# Reviewing a minibinder for an Ideonella thioredoxin family protein

The starting design was a 90-residue minibinder that lay with its first and third helices against a thioredoxin family protein from Ideonella. All structures and binding effects reported here came from prediction, not measurement.

Target sequence: MSTAESSPSSSPALLLACLCAAWCPTCVSYQEAFQALAAQHPEARLVWIDIEDHADALEAGDEDIPDIENFPTLLLLRDGQAVFHGTVLPHAQVAERLLQQAPSLRPLADASVRALARAVAGLAADPALDMG

Starting binder: MSEELREAFEYLEGLLRRKRRELLALAREEGAEGLLGYINEVFDDLLEARRIGVEAAETLDEATSWRNLKELMAMHRKNVRVIRRRIKAA

The two are predicted to dock like this:
């Protein structure tokens, strides 16, 4: 029989994706800051997704995903559910605050954002995308 | 124009040529050969738009040229998505 007792809640499994493009100089410089942040936060999984390299995988489903027109754009998943999606200033402190706030964020209802979350979770099965 | 902007326009050219090759191959594989002319026409137009953007960058400010490049990148992604859906529907 599996355990009948509740354990204390553990922190949610966190995945923070940065959606960026290699042709964008802001992305090139931000990648180093994002990688340094990953080293500081081993409790979270930080992944880097080039939207040009992964366009086919991101769009493989039948569902429309949001257009990613500005960089960097972050997607934060808690237990596989999107709790943040948006373009942010390219500073590690912004991403760090999102990681700290993650337990209190609510899942997003937007269907296109939820579709993006599924696509990103699928891509993240490849450990080559990890920044840590 | 800055070296970074020039490199980004060169990146776009490589991306467009690679995506055209991939979509032409996909159309042949899927029996959608009726789309080959359309695919070539779309990418010829995108490559011409890139060339015009490079030329315009000689006289436009840097921020405007980056915005134009971002729009071309987005336009190419939208066209690729539309073409893939048409190939699958064929």

At one end of the interface, the binder's Tyr11, Lys70 and Met73 packed against the target's Trp23, while its Glu4 and Trp66 rested on the target's Pro25. At the other, the binder's Lys19, Arg77, Arg81, Arg84 and Arg85 paired with acidic target residues from Glu52 to Asp67. Every mutation below was made in the binder, on the best design so far, called the parent sequence.

## Design 1

Introducing Lys19 to Arg, Lys70 to Asn, Arg77 to Val and Arg81 to Glu gave much looser predicted binding. No reliable pose emerged. In helix 3, Arg77 had paired with the target's Glu52, and Arg81 with its Glu59 and Asp67. Valine cannot form a salt bridge, and glutamate would likely repel those acids.

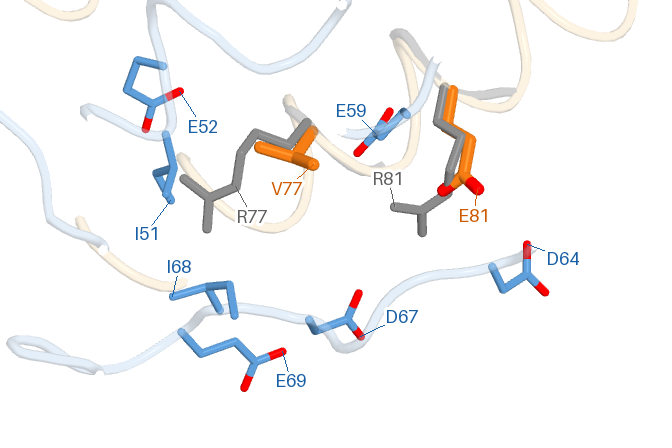
Arg77 to Val and Arg81 to Glu, laid onto the parent pose near target Glu52, Glu59 and Asp67, with old side chains gray, new ones orange and target residues blue. Here and below, any dashes link polar atoms that lie close in one sampled model; the text follows the consensus of the predictions, so the two can differ.

## Design 2

With Lys19 to Glu, Leu69 to Ala, Arg77 to Gln and Lys78 to Gln, predicted binding strength shrank sharply. The variant could not be placed confidently. Three positive charges disappeared, and position 19, once paired with the target's Asp56, became acidic, probably a poor match for this surface.

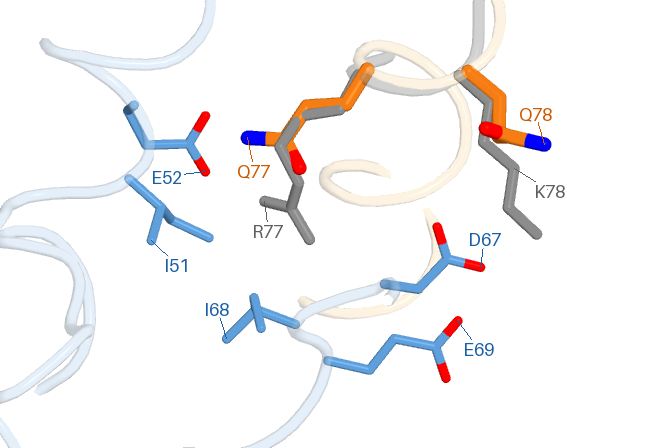
Arg77 to Gln and Lys78 to Gln, laid onto the parent pose near target Glu52, Asp67 and Glu69.

## Design 3

The Met73 to His variant's predicted affinity sank below that of the parent sequence. Methionine in helix 3 had packed against the target's Trp23, while histidine packed against and hydrogen-bonded to both Trp23 and Glu52 of the target. These richer contacts did not explain the decline.

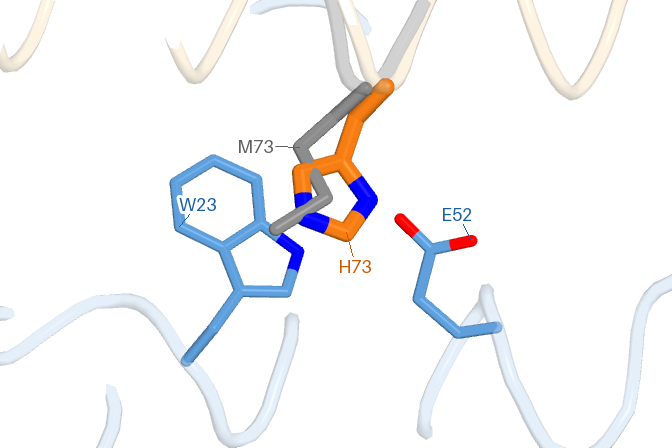
Met73 to His beside target Trp23 and Glu52.

## Design 4

The Trp66 to Leu variant was predicted to be a much weaker binder than the parent sequence. Tryptophan in helix 3 had lain against the target's Pro25, whereas leucine kept no consistent contact. Proline stacks well on aromatic rings, so the broad indole face probably mattered.

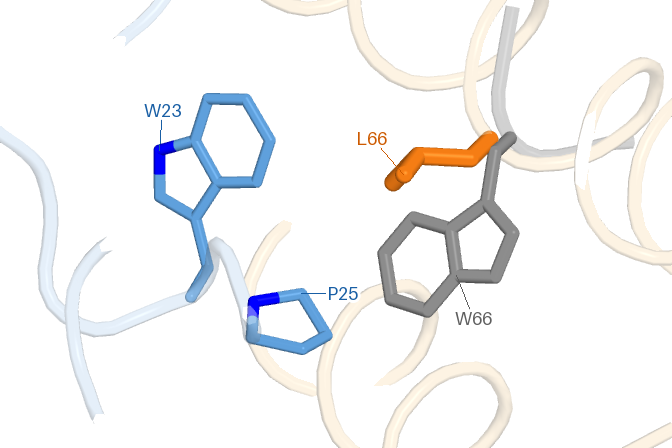
Trp66 to Leu beside target Trp23 and Pro25.

## Design 5

Together, Tyr11 to Phe, Trp66 to Arg, Arg84 to Thr and Lys88 to Arg strongly disfavored binding in the model. No dependable pose remained. The variant lacked both the indole on the target's Pro25 and the charge paired with its Asp56, so the conservative change at position 11 could not be judged separately.

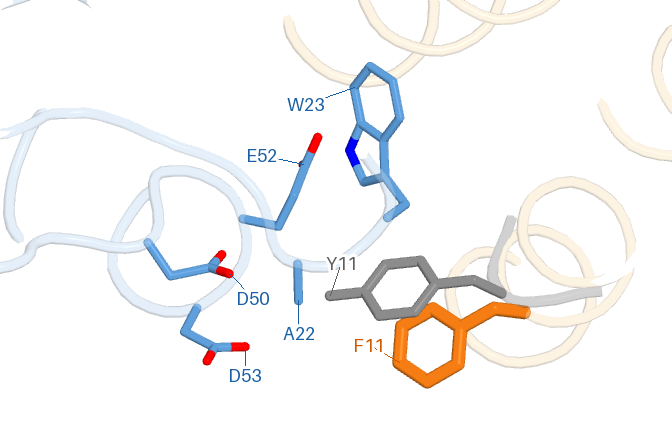
Tyr11 to Phe, laid onto the parent pose near target Ala22 and Trp23.

## Design 6

Introducing Tyr11 to His, Leu15 to Trp, Leu69 to Arg and Arg84 to Ile gave far looser computed binding. The placement was uncertain. In helix 1, Tyr11 had packed against the target's Trp23 and Leu15 against its Glu52. A smaller ring and a bulkier neighbor may have spoiled that fit, and isoleucine could not pair with the target's Asp56.

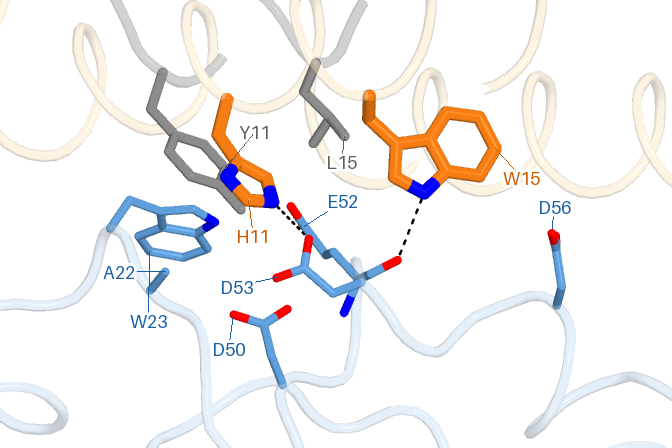
Tyr11 to His and Leu15 to Trp near target Trp23 and Glu52.

## Design 7

For the His76 to Gln variant, predicted binding strength grew. Histidine in helix 3 had only grazed the target's Glu52, but glutamine hydrogen-bonded to it, perhaps because its flexible amide reached the carboxylate more easily. The binder's Trp66 also gained packing against the target's Trp23. This design became the parent sequence.

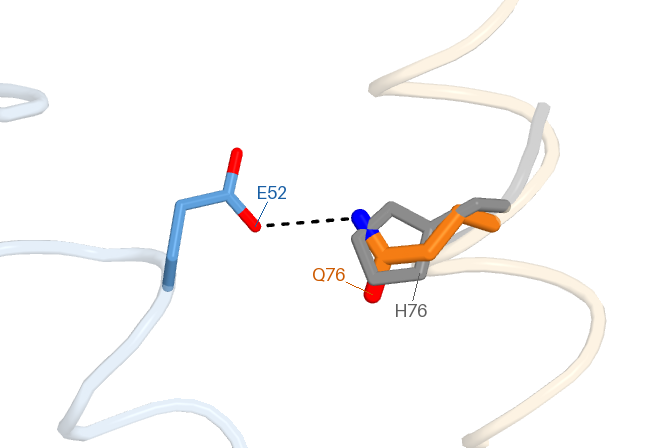
His76 to Gln beside target Glu52.

## Design 8

With Glu4 to Arg, Tyr11 to Glu, Ala25 to Arg and Met73 to Phe, predicted affinity fell below that of the parent sequence. Position 4 still touched the target's Pro25, and positions 11 and 73 its Trp23, with Phe73 also reaching the target's Glu52. Arg25 made no lasting contact. The binder's Leu69 lost its packing on the target's Trp23, and glutamate was plausibly a poorer neighbor for that ring than tyrosine.

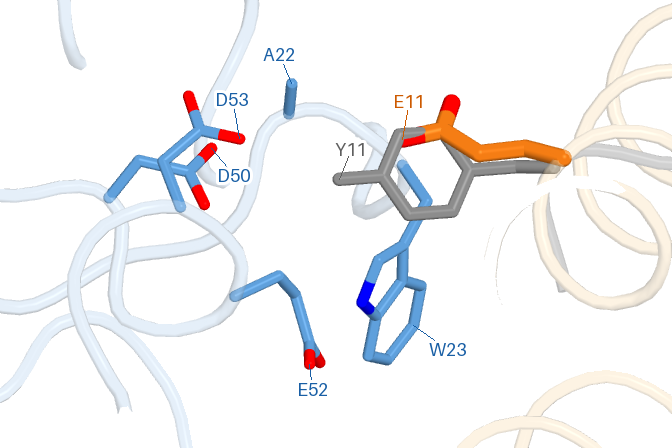
Tyr11 to Glu near target Trp23, Asp50 and Glu52.

## Design 9

The variant with Tyr11 to Leu, Lys19 to Glu and Arg85 to Lys was a far weaker predicted binder than the parent sequence. It found no convincing pose. Losing the aromatic ring beside the target's Trp23, reversing the charge facing its Asp56 and shortening the partner of its Asp64 could each have contributed.

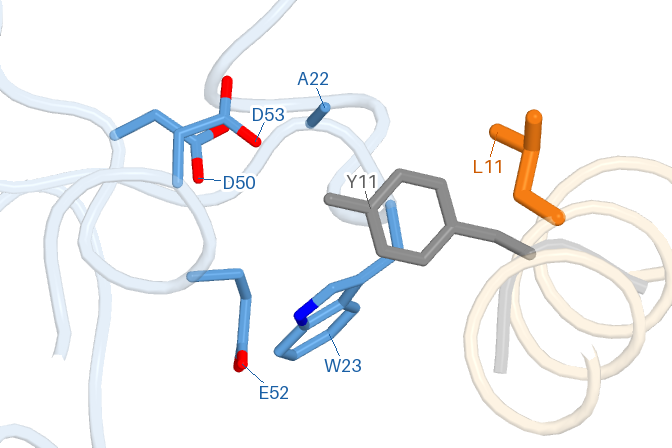
Tyr11 to Leu near target Ala22 and Trp23.

## Design 10

Ala8 to Asp, Arg81 to His and Arg84 to Asn together heavily disfavored predicted binding. The arrangement of the complex was unresolved. The arginines had paired with the target's Glu59 and Asp56, which shorter, largely neutral replacements would struggle to do. Asp8 also put a charge near the target's Trp23.

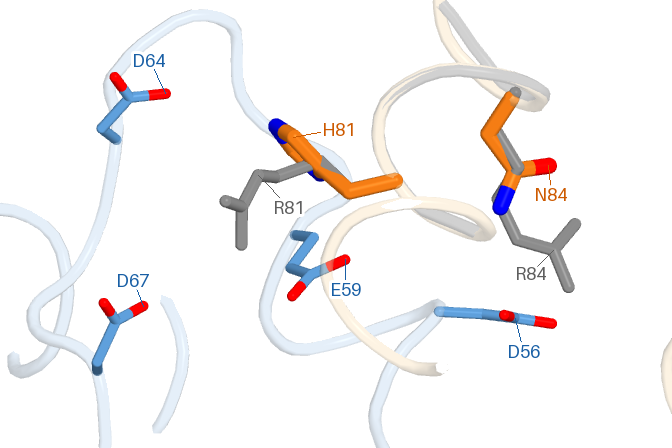
Arg81 to His and Arg84 to Asn, laid onto the parent pose near target Asp56 and Glu59.

## Design 11

Introducing Tyr11 to Leu, Lys70 to Asp and Arg77 to His gave much looser modelled binding. No trustworthy pose was found. Lys70 had lain along the target's Trp23 and hydrogen-bonded to its Asn70, while Arg77 had reached its Ile51, Glu52 and Ile68 backbone. Both replacements were probably too short for those roles.

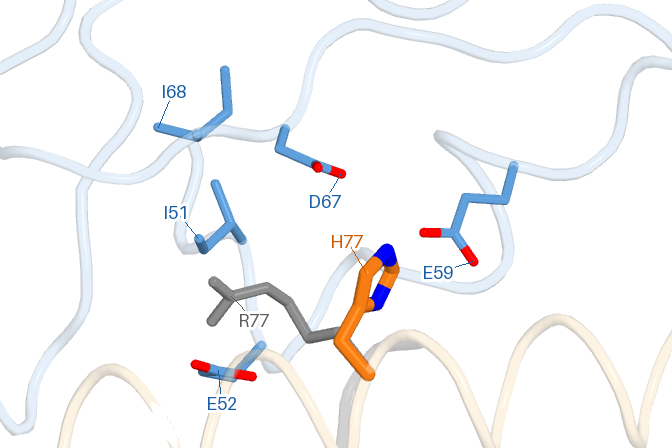
Arg77 to His, laid onto the parent pose near target Ile51, Glu52 and Ile68.

## Design 12

With Tyr11 to Trp, Trp66 to Phe, Arg77 to Asn and Arg85 to Ser, predicted binding strength dropped steeply. The pose was again uncertain. Keeping aromatic rings at the positions facing the target's Trp23 was not enough when the partners of its Glu52 and Asp64 were neutralized too.

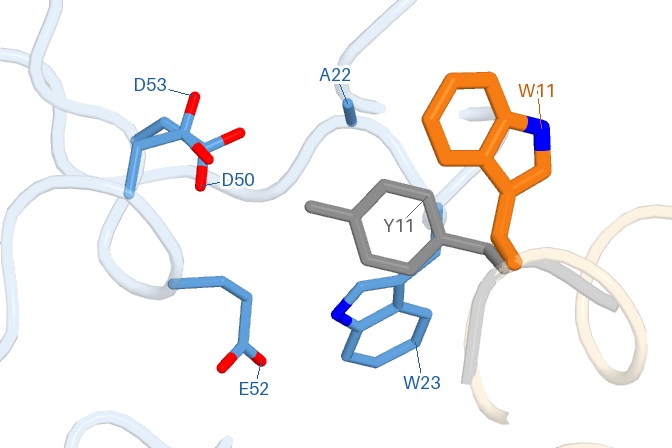
Tyr11 to Trp, laid onto the parent pose near target Ala22 and Trp23.

## Design 13

The Glu30 to Lys variant's predicted affinity stayed about level with that of the parent sequence, which was retained. Neither side chain at this helix 1 position engaged the target, suggesting that added positive charge did not automatically help.

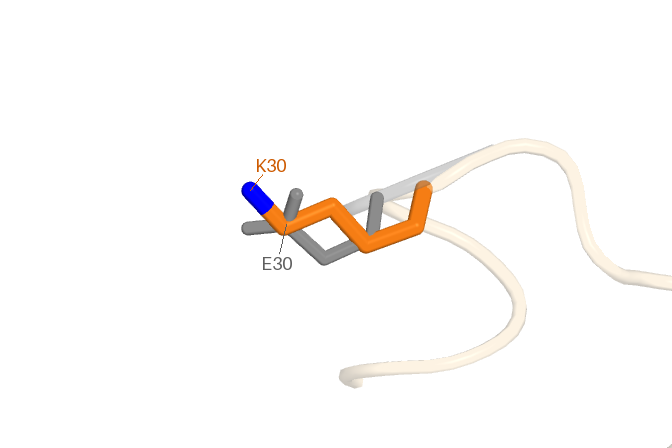
Glu30 to Lys, with no target residue close enough to draw.

## Design 14

The variant with Trp66 to Glu, Met73 to Phe, Arg84 to Ile and Arg85 to Glu was predicted to bind far more weakly than the parent sequence. It had no reliable placement. It gave up the indole on the target's Trp23 and Pro25 and the charge facing its Asp56, and likely introduced repulsion with its Asp64.

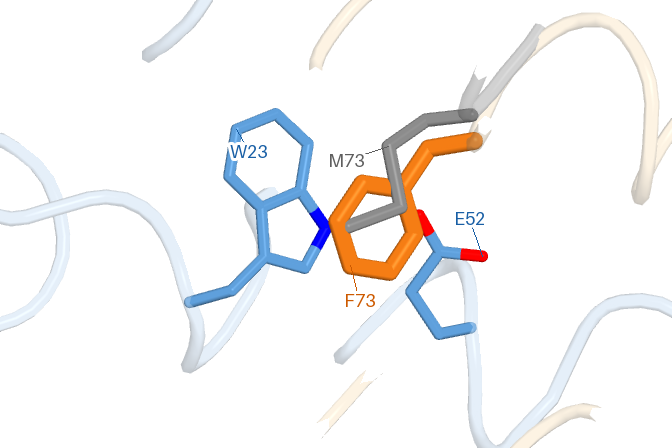
Met73 to Phe beside target Trp23 and Glu52.

## Design 15

Ala8 to Gly, Leu15 to Ile, Gln76 to Val and Arg77 to Phe strongly disfavored computed binding. No clear pose emerged. Leu15, Gln76 and Arg77 had all met the target's Glu52, and the nonpolar replacements at 76 and 77 could offer its carboxylate neither a hydrogen bond nor a countercharge.

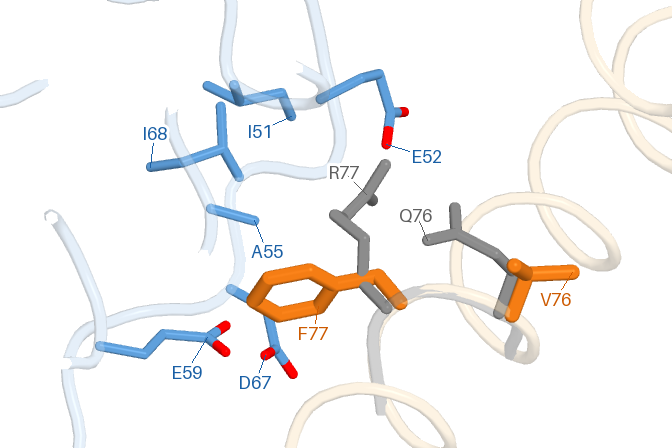
Arg77 to Phe and Gln76 to Val, laid onto the parent pose near target Ile51 and Glu52.

## Design 16

Introducing Trp66 to Asp, Arg81 to Lys, Arg84 to Phe and Lys88 to Glu gave far looser predicted binding. The model could not settle on a pose. Lysine kept a charge for the target's Glu59, but the indole on its Trp23 and Pro25 and the partner of its Asp56 were gone, probably weakening both ends of the interface.

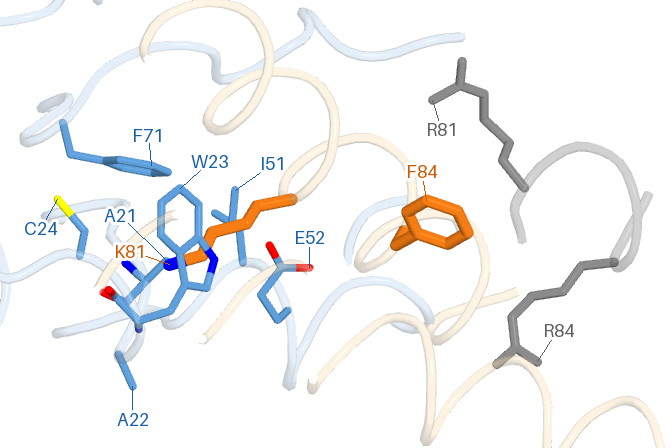
Arg81 to Lys and Arg84 to Phe, laid onto the parent pose, with target Trp23, Ile51 and Glu52.

## Design 17

With Ala8 to Gly, Leu15 to Phe, Arg77 to Lys and Arg84 to Lys, predicted binding strength shrank greatly. The lysines kept the salt bridges to the target's Glu52 and Asp56, and Phe15 still packed against that glutamate. However, Lys77 lacked arginine's contacts with the target's Ile51 and Ile68 backbone. The binder's Trp66 and Leu69 also left the target's Trp23, and its Gln76 lost the hydrogen bond. Despite some new contacts elsewhere, preserving charge appeared insufficient.

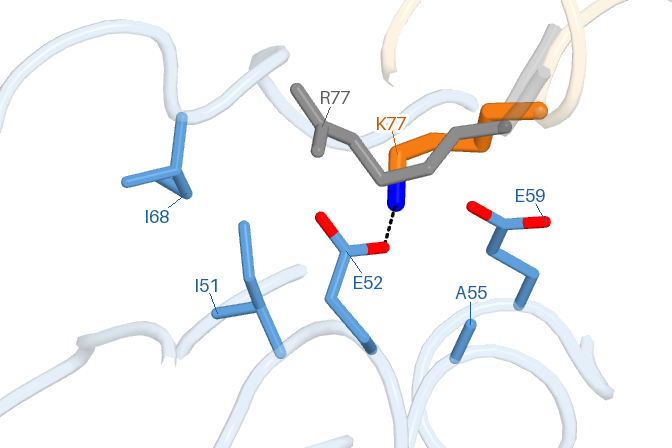
Arg77 to Lys near target Ile51, Glu52 and Ile68.

## Design 18

With Glu7 to Lys, Glu29 to Arg and Val80 to Ala, predicted affinity rose above that of the parent sequence. None of these positions in helices 1 and 3 held a stable target contact before or after, and the binder's Lys19 lost its salt bridge to the target's Asp56. The contacts did not explain the gain, though a more positive binder may have suited the acidic target. This design became the parent sequence.

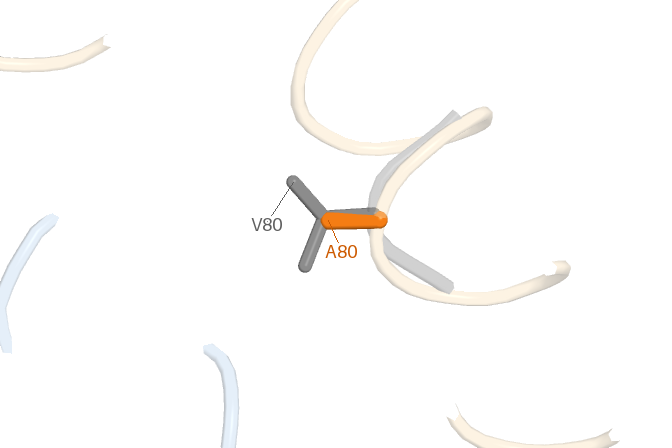
Val80 to Ala, with no target residue close enough to draw.

## Design 19

The variant with Arg18 to Gln, Arg50 to Tyr, Gly53 to Ala and Met73 to His was a stronger predicted binder than the parent sequence. Only position 73 engaged the target. Where methionine had packed on the target's Trp23, histidine hydrogen-bonded to its Trp23 and Glu52 and packed against both and its Ile51. The binder's Tyr11 gained the target's Ala22, and its Lys19 the target's Glu52, while its Gln76 and Arg77 each lost a hydrogen bond.

Met73 to His had lowered predicted affinity alone in design 3, so its value may have depended on the surrounding sequence, or the other mutations supplied the gain. Alanine in place of glycine, for example, may have steadied helix 2. All four mutations were kept.

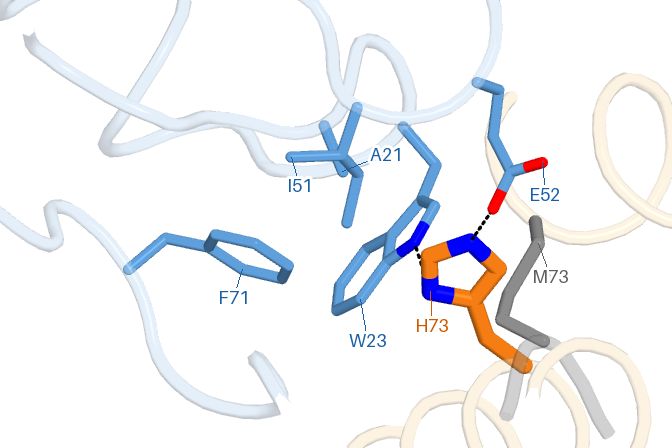
Met73 to His near target Trp23, Ile51 and Glu52.

## What the target wants

Design 19 was the best overall, combining the mutations of designs 7, 18 and 19. It had a confidently modelled interface and far stronger predicted binding than the start.

Final binder: MSEELRKAFEYLEGLLRQKRRELLALARREGAEGLLGYINEVFDDLLEAYRIAVEAAETLDEATSWRNLKELHAMQRKNARVIRRRIKAA

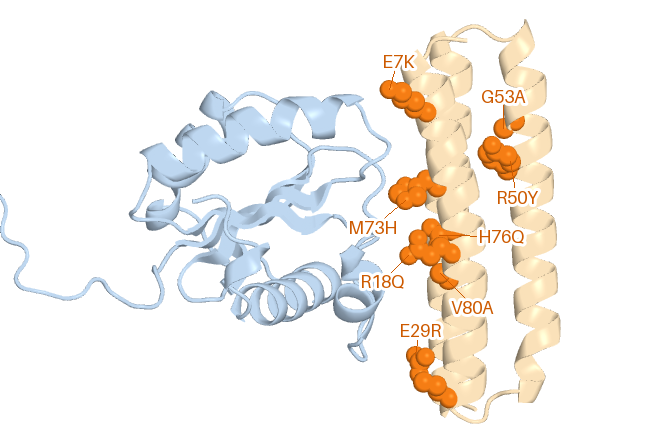
The final complex, with the target pale blue, the binder pale orange and side chains that differ from the start as orange spheres.

The predictions favored broad packing around the target's Trp23 and Pro25. The clearest case was the binder's Trp66, supported by its Tyr11, Leu69 and Lys70. They also favored hydrogen-bond donors near the target's Glu52, with Gln76 helping on its own and His73 appearing in an improved design only alongside other mutations.

Along the acidic stretch, the predictions favored long, basic side chains. In the final binder, Arg77 paired with the target's Glu52 and Glu59, Arg81 with its Glu59 and Asp67, and Arg84 with its Asp56. The binder's Lys19, Lys78, Arg85 and Lys88 paired with the target's Glu52, Glu69, Asp64 and Asp62, respectively. Every design that replaced Arg77, Arg81 or Arg84 fared far worse, although none changed one alone.

The predictions argued against shrinking Trp66, placing acids opposite the target's acids, assuming lysine could replace arginine, and changing several interface anchors at once.